User: The target is large ribosomal subunit protein uL24 from Actinomycetota.

Target sequence: MQRVKRNDTVRVISGKDAGKEGRVVNVYLARDRVMVEGVNRVTKHQKRQRTRAGGQEGGLIHEEAPIHLSNVMPVCPSCGKPARVGTKVIDGKRVRFCRKCDSEF

Starting minibinder: GEYERVIREAARAFREAMRDPRVSDMRAMVAGDRVVQSAVRSGAYEGDVDALFDAFNAEFERVAERILRRRRARQ

Predicted complex (target, then binder):
């Protein structure tokens, strides 16, 4: 069962963005990475111009780079706190629940 | 279907980013992810969003492996 899923709110618990919270855009399980809105933003000089060398010109672009899954903790929507995730089966489906307040994620 | 079309377009964006060997596969993955996000935001895709992202993630791993293998073979 995935600890972190798309659309979770997560808090960054370590690294340069520690303390920030954001919505999970995508989870890259094979890479142990997660893309979080507003987290690990990088500025690059990029334009949709293609050259043989792959060069670029002009504009600054801000984009979120994925961060390690170990650097985030899901935020429980019910109690509003970062919490460890438990798993239980309801109606034949495995669901995540908040180990602090026992609410379903 | 619609989701196969979006996956093909996202994979194309990834391949285009990977044409520059200085671009890491993770950075190129972001390019494809943006195509998927755009399709969802615009309403071009109205199906199961989680399935769409899962399919893109799987396709990305397959395409990335093929591209990196070709780069080694060119040595």
């Amino acid at each position: 069962m995935q600890r972190v899923k798309r659309n979770d709110t997560v808090r960054v618990i370590s690294g340069k963005d520690a303390g920030k919270e954001g919505r999970v855009v995508n989870v890259y399980l094979a890479r142990d990475r997660v893309m979080v809105e507003g987290v690990n933003r990088v500025t690059k000089h990029q334009k949709r111009q293609r050259t043989r060398a792959g060069g670029q010109e002009g504009g600054l672009i801000h984009e979120e780079a994925p961060i390690h899954l170990s650097n985030v903790m899901p935020v429980c929507p019910s109690c509003g706190k970062p919490a460890r995730v438990g798993t239980k089966v309801i109606d034949g489906k495995r669901v995540r629940f908040c180990r602090k307040c026992d609410s379903e994620f | 279907g619609e989701y196969e079309r979006v996956i093909r377009e996202a994979a194309r964006a990834f391949r285009e980013a990977m044409r520059d060997p200085r671009v890491s596969d993770m950075r190129a993955m972001v390019a494809g992810d943006r195509v998927v996000q755009s399709a969802v935001r615009s309403g071009a895709y109205e199906g199961d969003v989680d399935a769409l992202f899962d399919a893109f993630n799987a396709e990305f791993e397959r395409v990335a492996e093929r591209i990196l293998r070709r780069r080694r073979a060119r040595q």

All structures and binding effects here are computed predictions, not measurements.

Does changing the binder's aspartate 33 to threonine and valine 49 to glutamate strengthen or weaken the complex?

Reply: It strengthens the predicted complex. Thr33 keeps the hydrogen bond to target Tyr28, while Glu49 turns simple packing against target Arg6 into a salt bridge. Binder Arg41 also pairs with target Glu37. Either replacement could be responsible. This variant becomes the parent sequence, the design to build on.

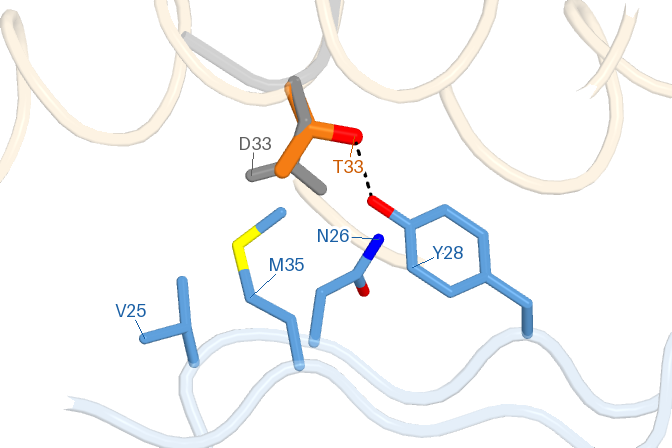
Aspartate 33 to threonine, old side chain gray and new orange, with target Val25, Asn26, Tyr28 and Met35 in blue. Throughout, dashed lines are the polar contacts of just the one model drawn; some don't hold up in repeat predictions, and the text doesn't count them.

User: Does changing arginine 19 to alanine, glutamate 46 to arginine and phenylalanine 60 to alanine cost any binding?

Reply: No, predicted binding improves, and all three carry forward. None of these positions touches the target steadily before or after, so the contacts don't explain the gain.

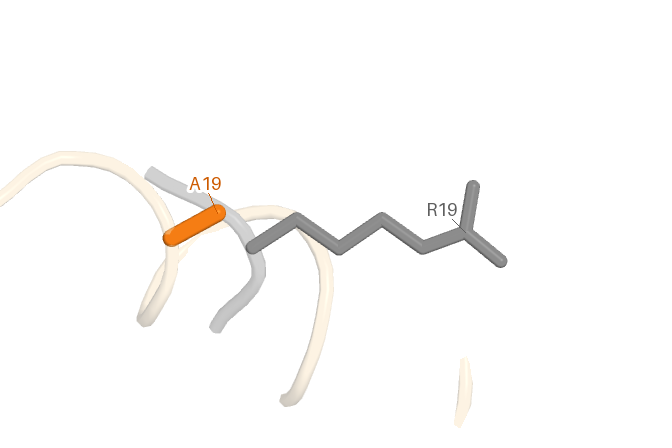
Arginine 19 to alanine, with no target residue close enough to show.

User: Imagine changing only threonine 33 to glutamine and glutamate 49 to glutamine. How does affinity compare?

Reply: Predicted affinity is far lower, so the parent sequence stays. No reliable binding arrangement emerges. Glutamine may be too long for Thr33's place against target Asn26, Tyr28 and Met35, and it lacks Glu49's charge.

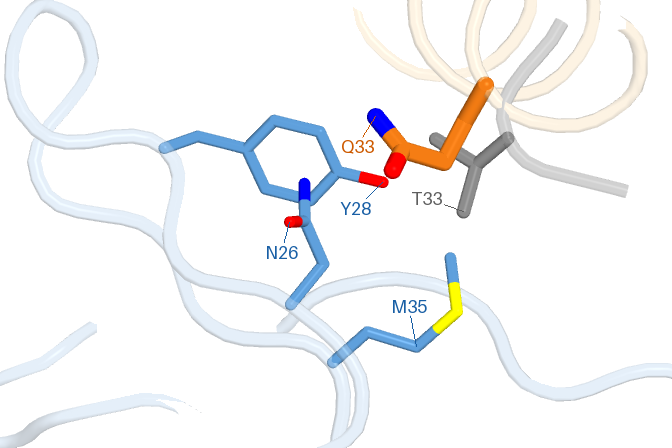
Threonine 33 to glutamine, beside target Asn26, Tyr28 and Met35.

User: Rank aspartate 25 to arginine plus methionine 29 to isoleucine against the parent sequence.

Reply: The parent sequence is predicted to bind more strongly. Asp25's salt bridge to target Arg31 gives way to neighboring positive charges, a likely penalty. Ile29 still rests against target Tyr28 and Arg31, though it may contribute too.

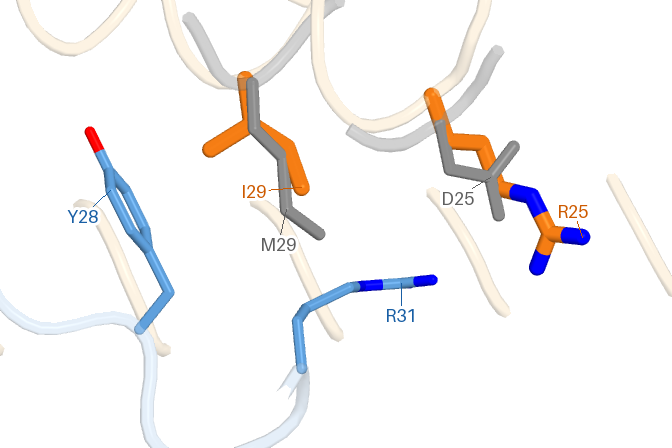
Aspartate 25 to arginine and methionine 29 to isoleucine, with target Tyr28 and Arg31.

User: Predict how glutamate 61 to valine and glutamate 65 to aspartate affect target engagement.

Reply: Stronger engagement is expected, and both join the parent sequence. Val61 keeps the contact with target Ala30, while the salt bridge to target Arg31 passes from position 61 to the previously unengaged position 65. This plausibly gives each target residue a better-suited partner.

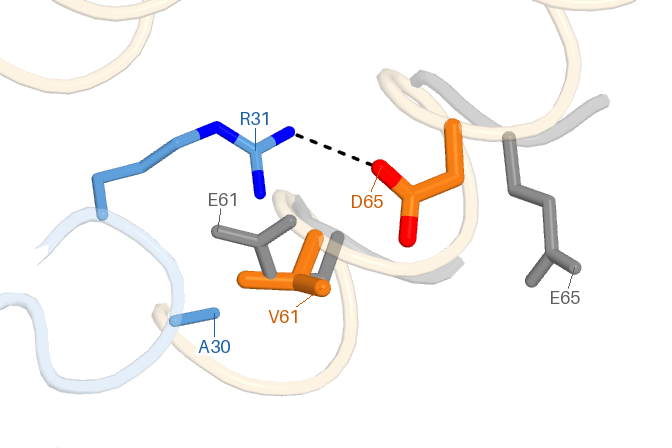
Glutamate 61 to valine and glutamate 65 to aspartate, with target Ala30 and Arg31.

User: Does changing arginine 34 to glycine and asparagine 57 to isoleucine strengthen or weaken the complex?

Reply: It greatly weakens the modelled complex, leaving the binder's placement uncertain. Isoleucine cannot reproduce Asn57's hydrogen bonds to target Asn26 and the Val27 backbone. Glycine removes the side chain meeting target Glu63 and may loosen the helix.

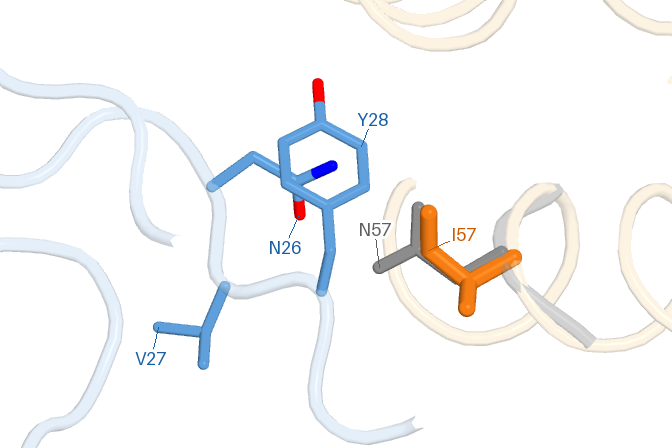
Asparagine 57 to isoleucine, overlaid on the earlier pose, with target Asn26, Val27 and Tyr28.

User: Does changing methionine 26 to aspartate and methionine 29 to phenylalanine cost anything?

Reply: Yes, predicted binding drops. Asp26 forms a salt bridge with target Arg33 but gives up Met26's packing against target Tyr28 and Arg31. Phe29 keeps Met29's partners, so losing Met26's broad contact is the likelier cause.

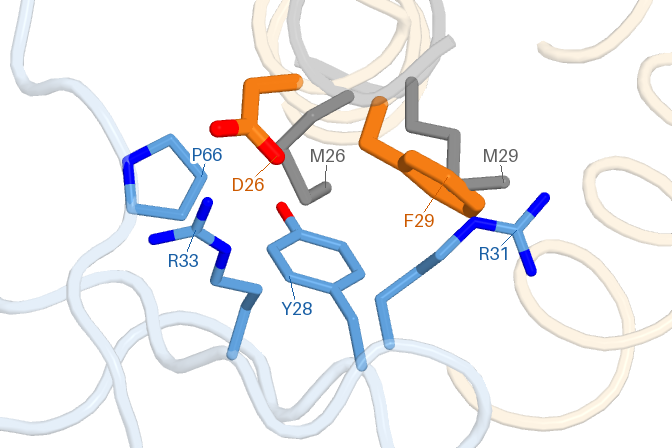
Methionine 26 to aspartate and methionine 29 to phenylalanine, with target Tyr28, Arg31, Arg33 and Pro66.

User: Imagine glutamine 37 to tyrosine, arginine 41 to phenylalanine and aspartate 65 to glutamine together. How does affinity compare?

Reply: Computed affinity is much lower. Tyr37 adds a hydrogen bond to target Glu37, but Arg41's salt bridge to that residue disappears, as does Asp65's to target Arg31. The new bond apparently cannot compensate.

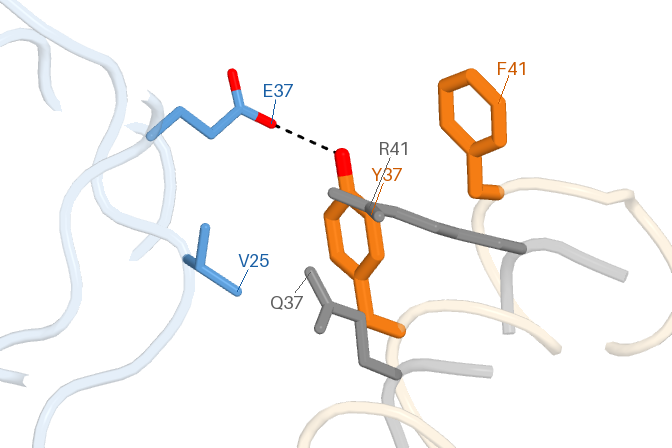
Glutamine 37 to tyrosine and arginine 41 to phenylalanine, with target Val25 and Glu37.

User: Rank aspartate 25 to glutamine plus arginine 34 to serine against the parent sequence.

Reply: The parent sequence is predicted to be far stronger. Gln25 only grazes target Arg31, which loses its salt bridges to both binder positions 25 and 65. Ser34 also loses hold of target Glu63. Both losses may matter.

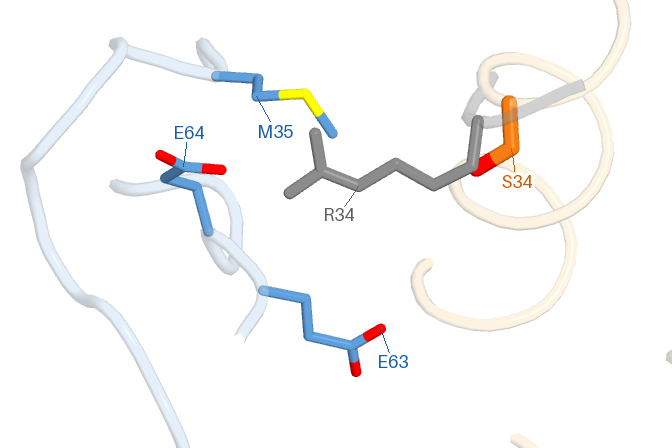
Arginine 34 to serine, with target Met35, Glu63 and Glu64.

User: Predict the consequence of aspartate 25 to alanine and phenylalanine 53 to isoleucine.

Reply: Much weaker engagement is expected, with no trustworthy bound structure. Alanine cannot pair with target Arg31, and isoleucine may poorly imitate the ring that lies against target Arg6 and Asn26.

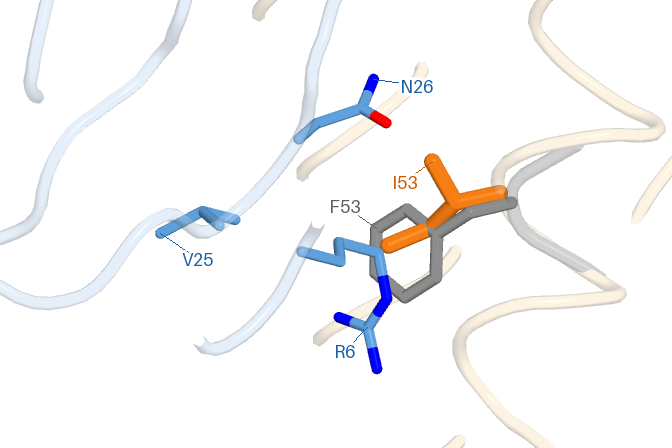
Phenylalanine 53 to isoleucine, overlaid on the earlier pose, with target Arg6, Val25 and Asn26.

User: Does changing arginine 34 to histidine, arginine 41 to lysine and aspartate 50 to asparagine strengthen or weaken the complex?

Reply: It is predicted to do neither, so the parent sequence stays. His34 still leans on target Glu63, Asn50 hydrogen-bonds to target Arg6, and Lys41 makes no lasting contact. The original salt bridges at these positions vanish, suggesting they are dispensable.

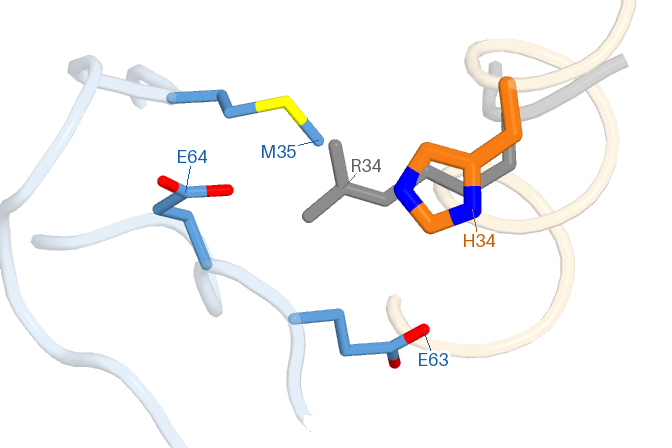
Arginine 34 to histidine, with target Met35, Glu63 and Glu64.

User: Does changing glutamine 37 to isoleucine and phenylalanine 53 to asparagine cost anything?

Reply: Yes, modelled binding falls. Ile37 still touches target Val25. Asn53 keeps contact with target Arg6 and hydrogen-bonds to target Asn26, but may not make up for the ring's broad surface. Binder Thr33 also loses contact with target Met35.

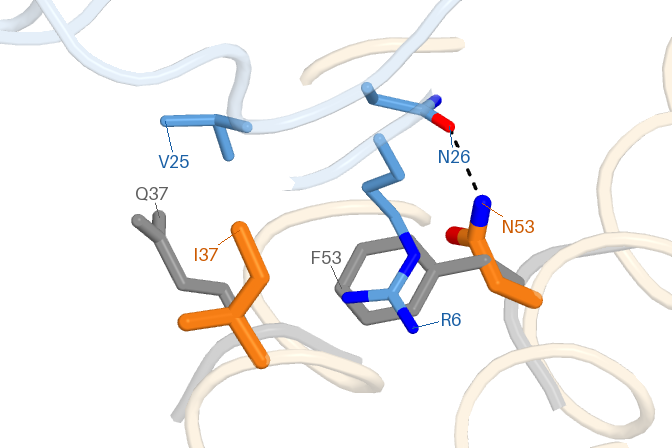
Glutamine 37 to isoleucine and phenylalanine 53 to asparagine, with target Arg6, Val25 and Asn26.

User: Imagine valine 30 to alanine, threonine 33 to methionine and aspartate 65 to glutamate together. How does affinity compare?

Reply: Predicted affinity is far lower, and the new contacts are uncertain. Alanine may underfill Val30's place against target Met35 and Pro66, methionine lacks Thr33's hydrogen-bonding hydroxyl, and glutamate lengthens the acid facing target Arg31.

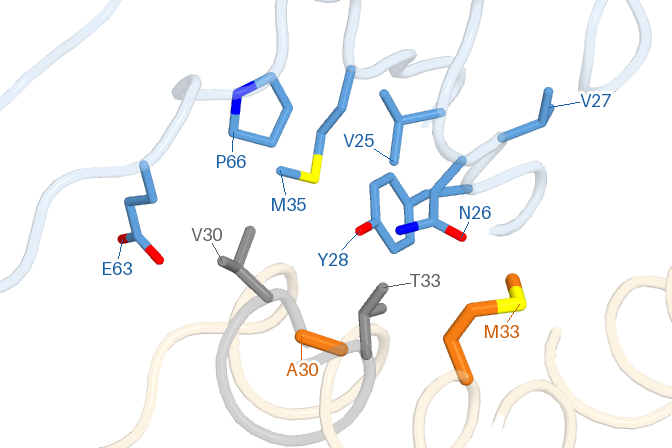
Valine 30 to alanine and threonine 33 to methionine, with target residues including Asn26, Tyr28, Met35 and Pro66.

User: Rank valine 30 to tyrosine plus asparagine 57 to valine against the parent sequence.

Reply: The parent sequence is expected to bind far more strongly. The variant finds no convincing placement. Tyrosine may crowd target Met35 and Pro66, while valine's side chain cannot hydrogen-bond to target Asn26 or Val27.

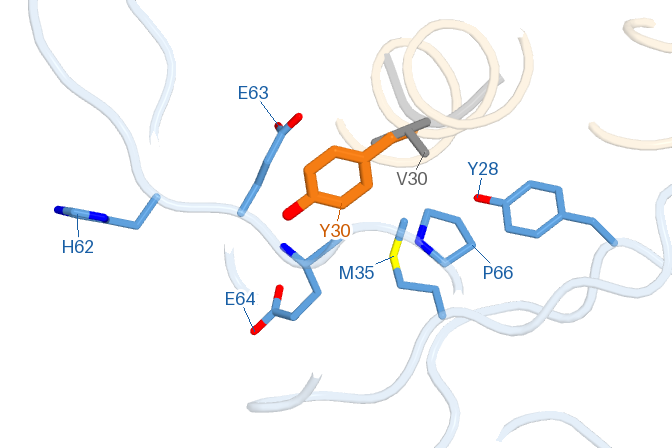
Valine 30 to tyrosine, overlaid on the earlier pose, with target residues including Tyr28, Met35 and Pro66.

User: Predict the consequence of valine 30 to threonine and arginine 34 to proline.

Reply: Much weaker engagement is predicted. The binder shifts: Thr30 meets target Tyr28 instead of Met35 and Pro66, Pro34 loses target Glu63, and Asp25 loses its salt bridge to target Arg31. Proline probably distorts the binder's second helix.

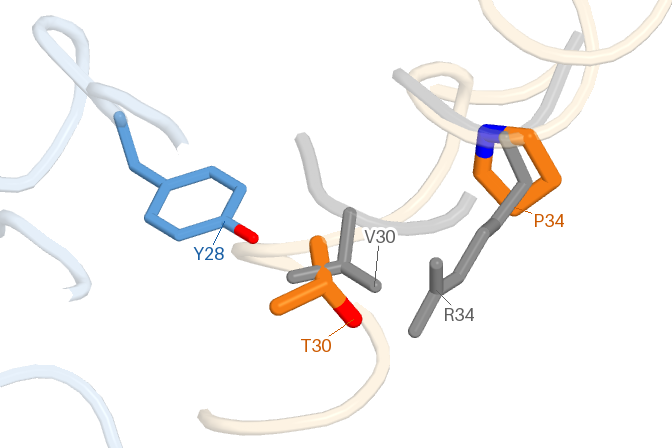
Valine 30 to threonine and arginine 34 to proline, with the old binder overlaid on the new pose near target Tyr28.

User: Does changing aspartate 25 to glutamate and methionine 29 to phenylalanine strengthen or weaken the complex?

Reply: Neither, as modelled, so the parent sequence stays. Glu25 preserves the salt bridge to target Arg31, and Phe29 still lies against target Tyr28 and Arg31. Keeping the charge and packing apparently suffices.

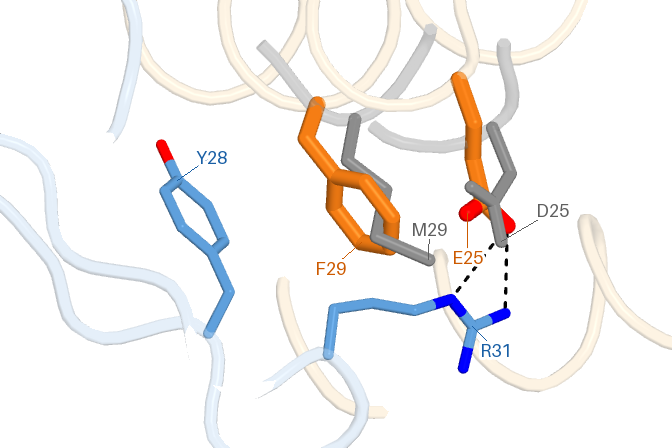
Aspartate 25 to glutamate and methionine 29 to phenylalanine, with target Tyr28 and Arg31.

User: Does changing valine 30 to tryptophan and threonine 33 to phenylalanine cost anything?

Reply: Yes, predicted binding falls sharply, with no dependable bound arrangement. Large rings probably cannot fit where compact side chains meet target Met35, and phenylalanine cannot supply Thr33's hydrogen bonds.

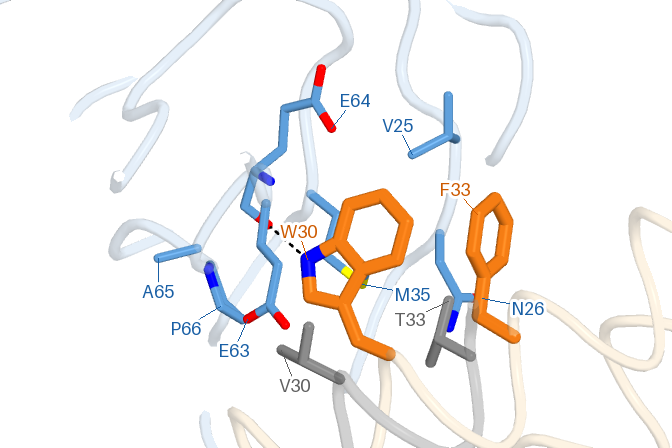
Valine 30 to tryptophan and threonine 33 to phenylalanine, with target residues including Asn26, Met35, Glu63 and Pro66.

User: Which design is best overall?

Reply: The fifth variant, which accumulates Ala19, Thr33, Arg46, Glu49, Ala60, Val61 and Asp65, is predicted to bind far better than the starting design.

Final sequence: GEYERVIREAARAFREAMADPRVSDMRAMVAGTRVVQSAVRSGAYRGDEDALFDAFNAEAVRVADRILRRRRARQ

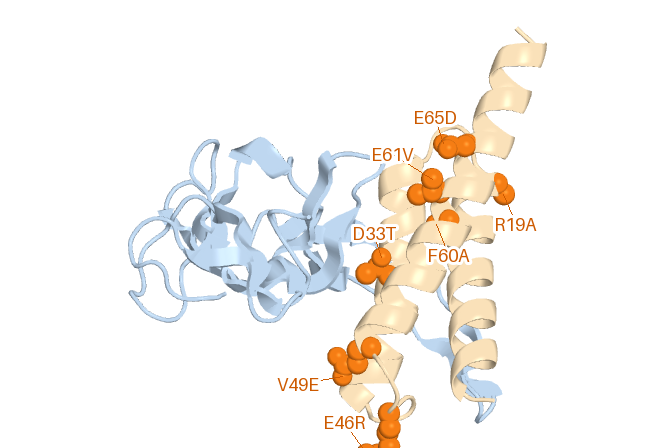
The final complex, target pale blue and binder pale orange, with side chains that differ from the start as orange spheres.

User: What does this target want from a binder?

Reply: Every variant combines replacements, so individual preferences are inferred. On the binder's second helix, the predictions favor an acid at 25 facing target Arg31, methionine at 26, and methionine or phenylalanine at 29 against target Tyr28. They also favor compact Val30 and hydrogen-bonding Thr33 beside target Met35. Position 34 accepts arginine or histidine, both of which reach target Glu63.

On the third helix, they favor Glu49 and aromatic Phe53 at target Arg6, Asn57 bonding to target Asn26 and Val27, and nonpolar Val61 with acidic Asp65 at target Ala30 and Arg31. Salt bridges from binder positions 34, 41 and 50 look optional.

The predictions argue against bulky residues at 30 or 33, nonpolar residues at 57, losing the ring at 53, glycine, serine or proline at 34, and removing the acids around target Arg31.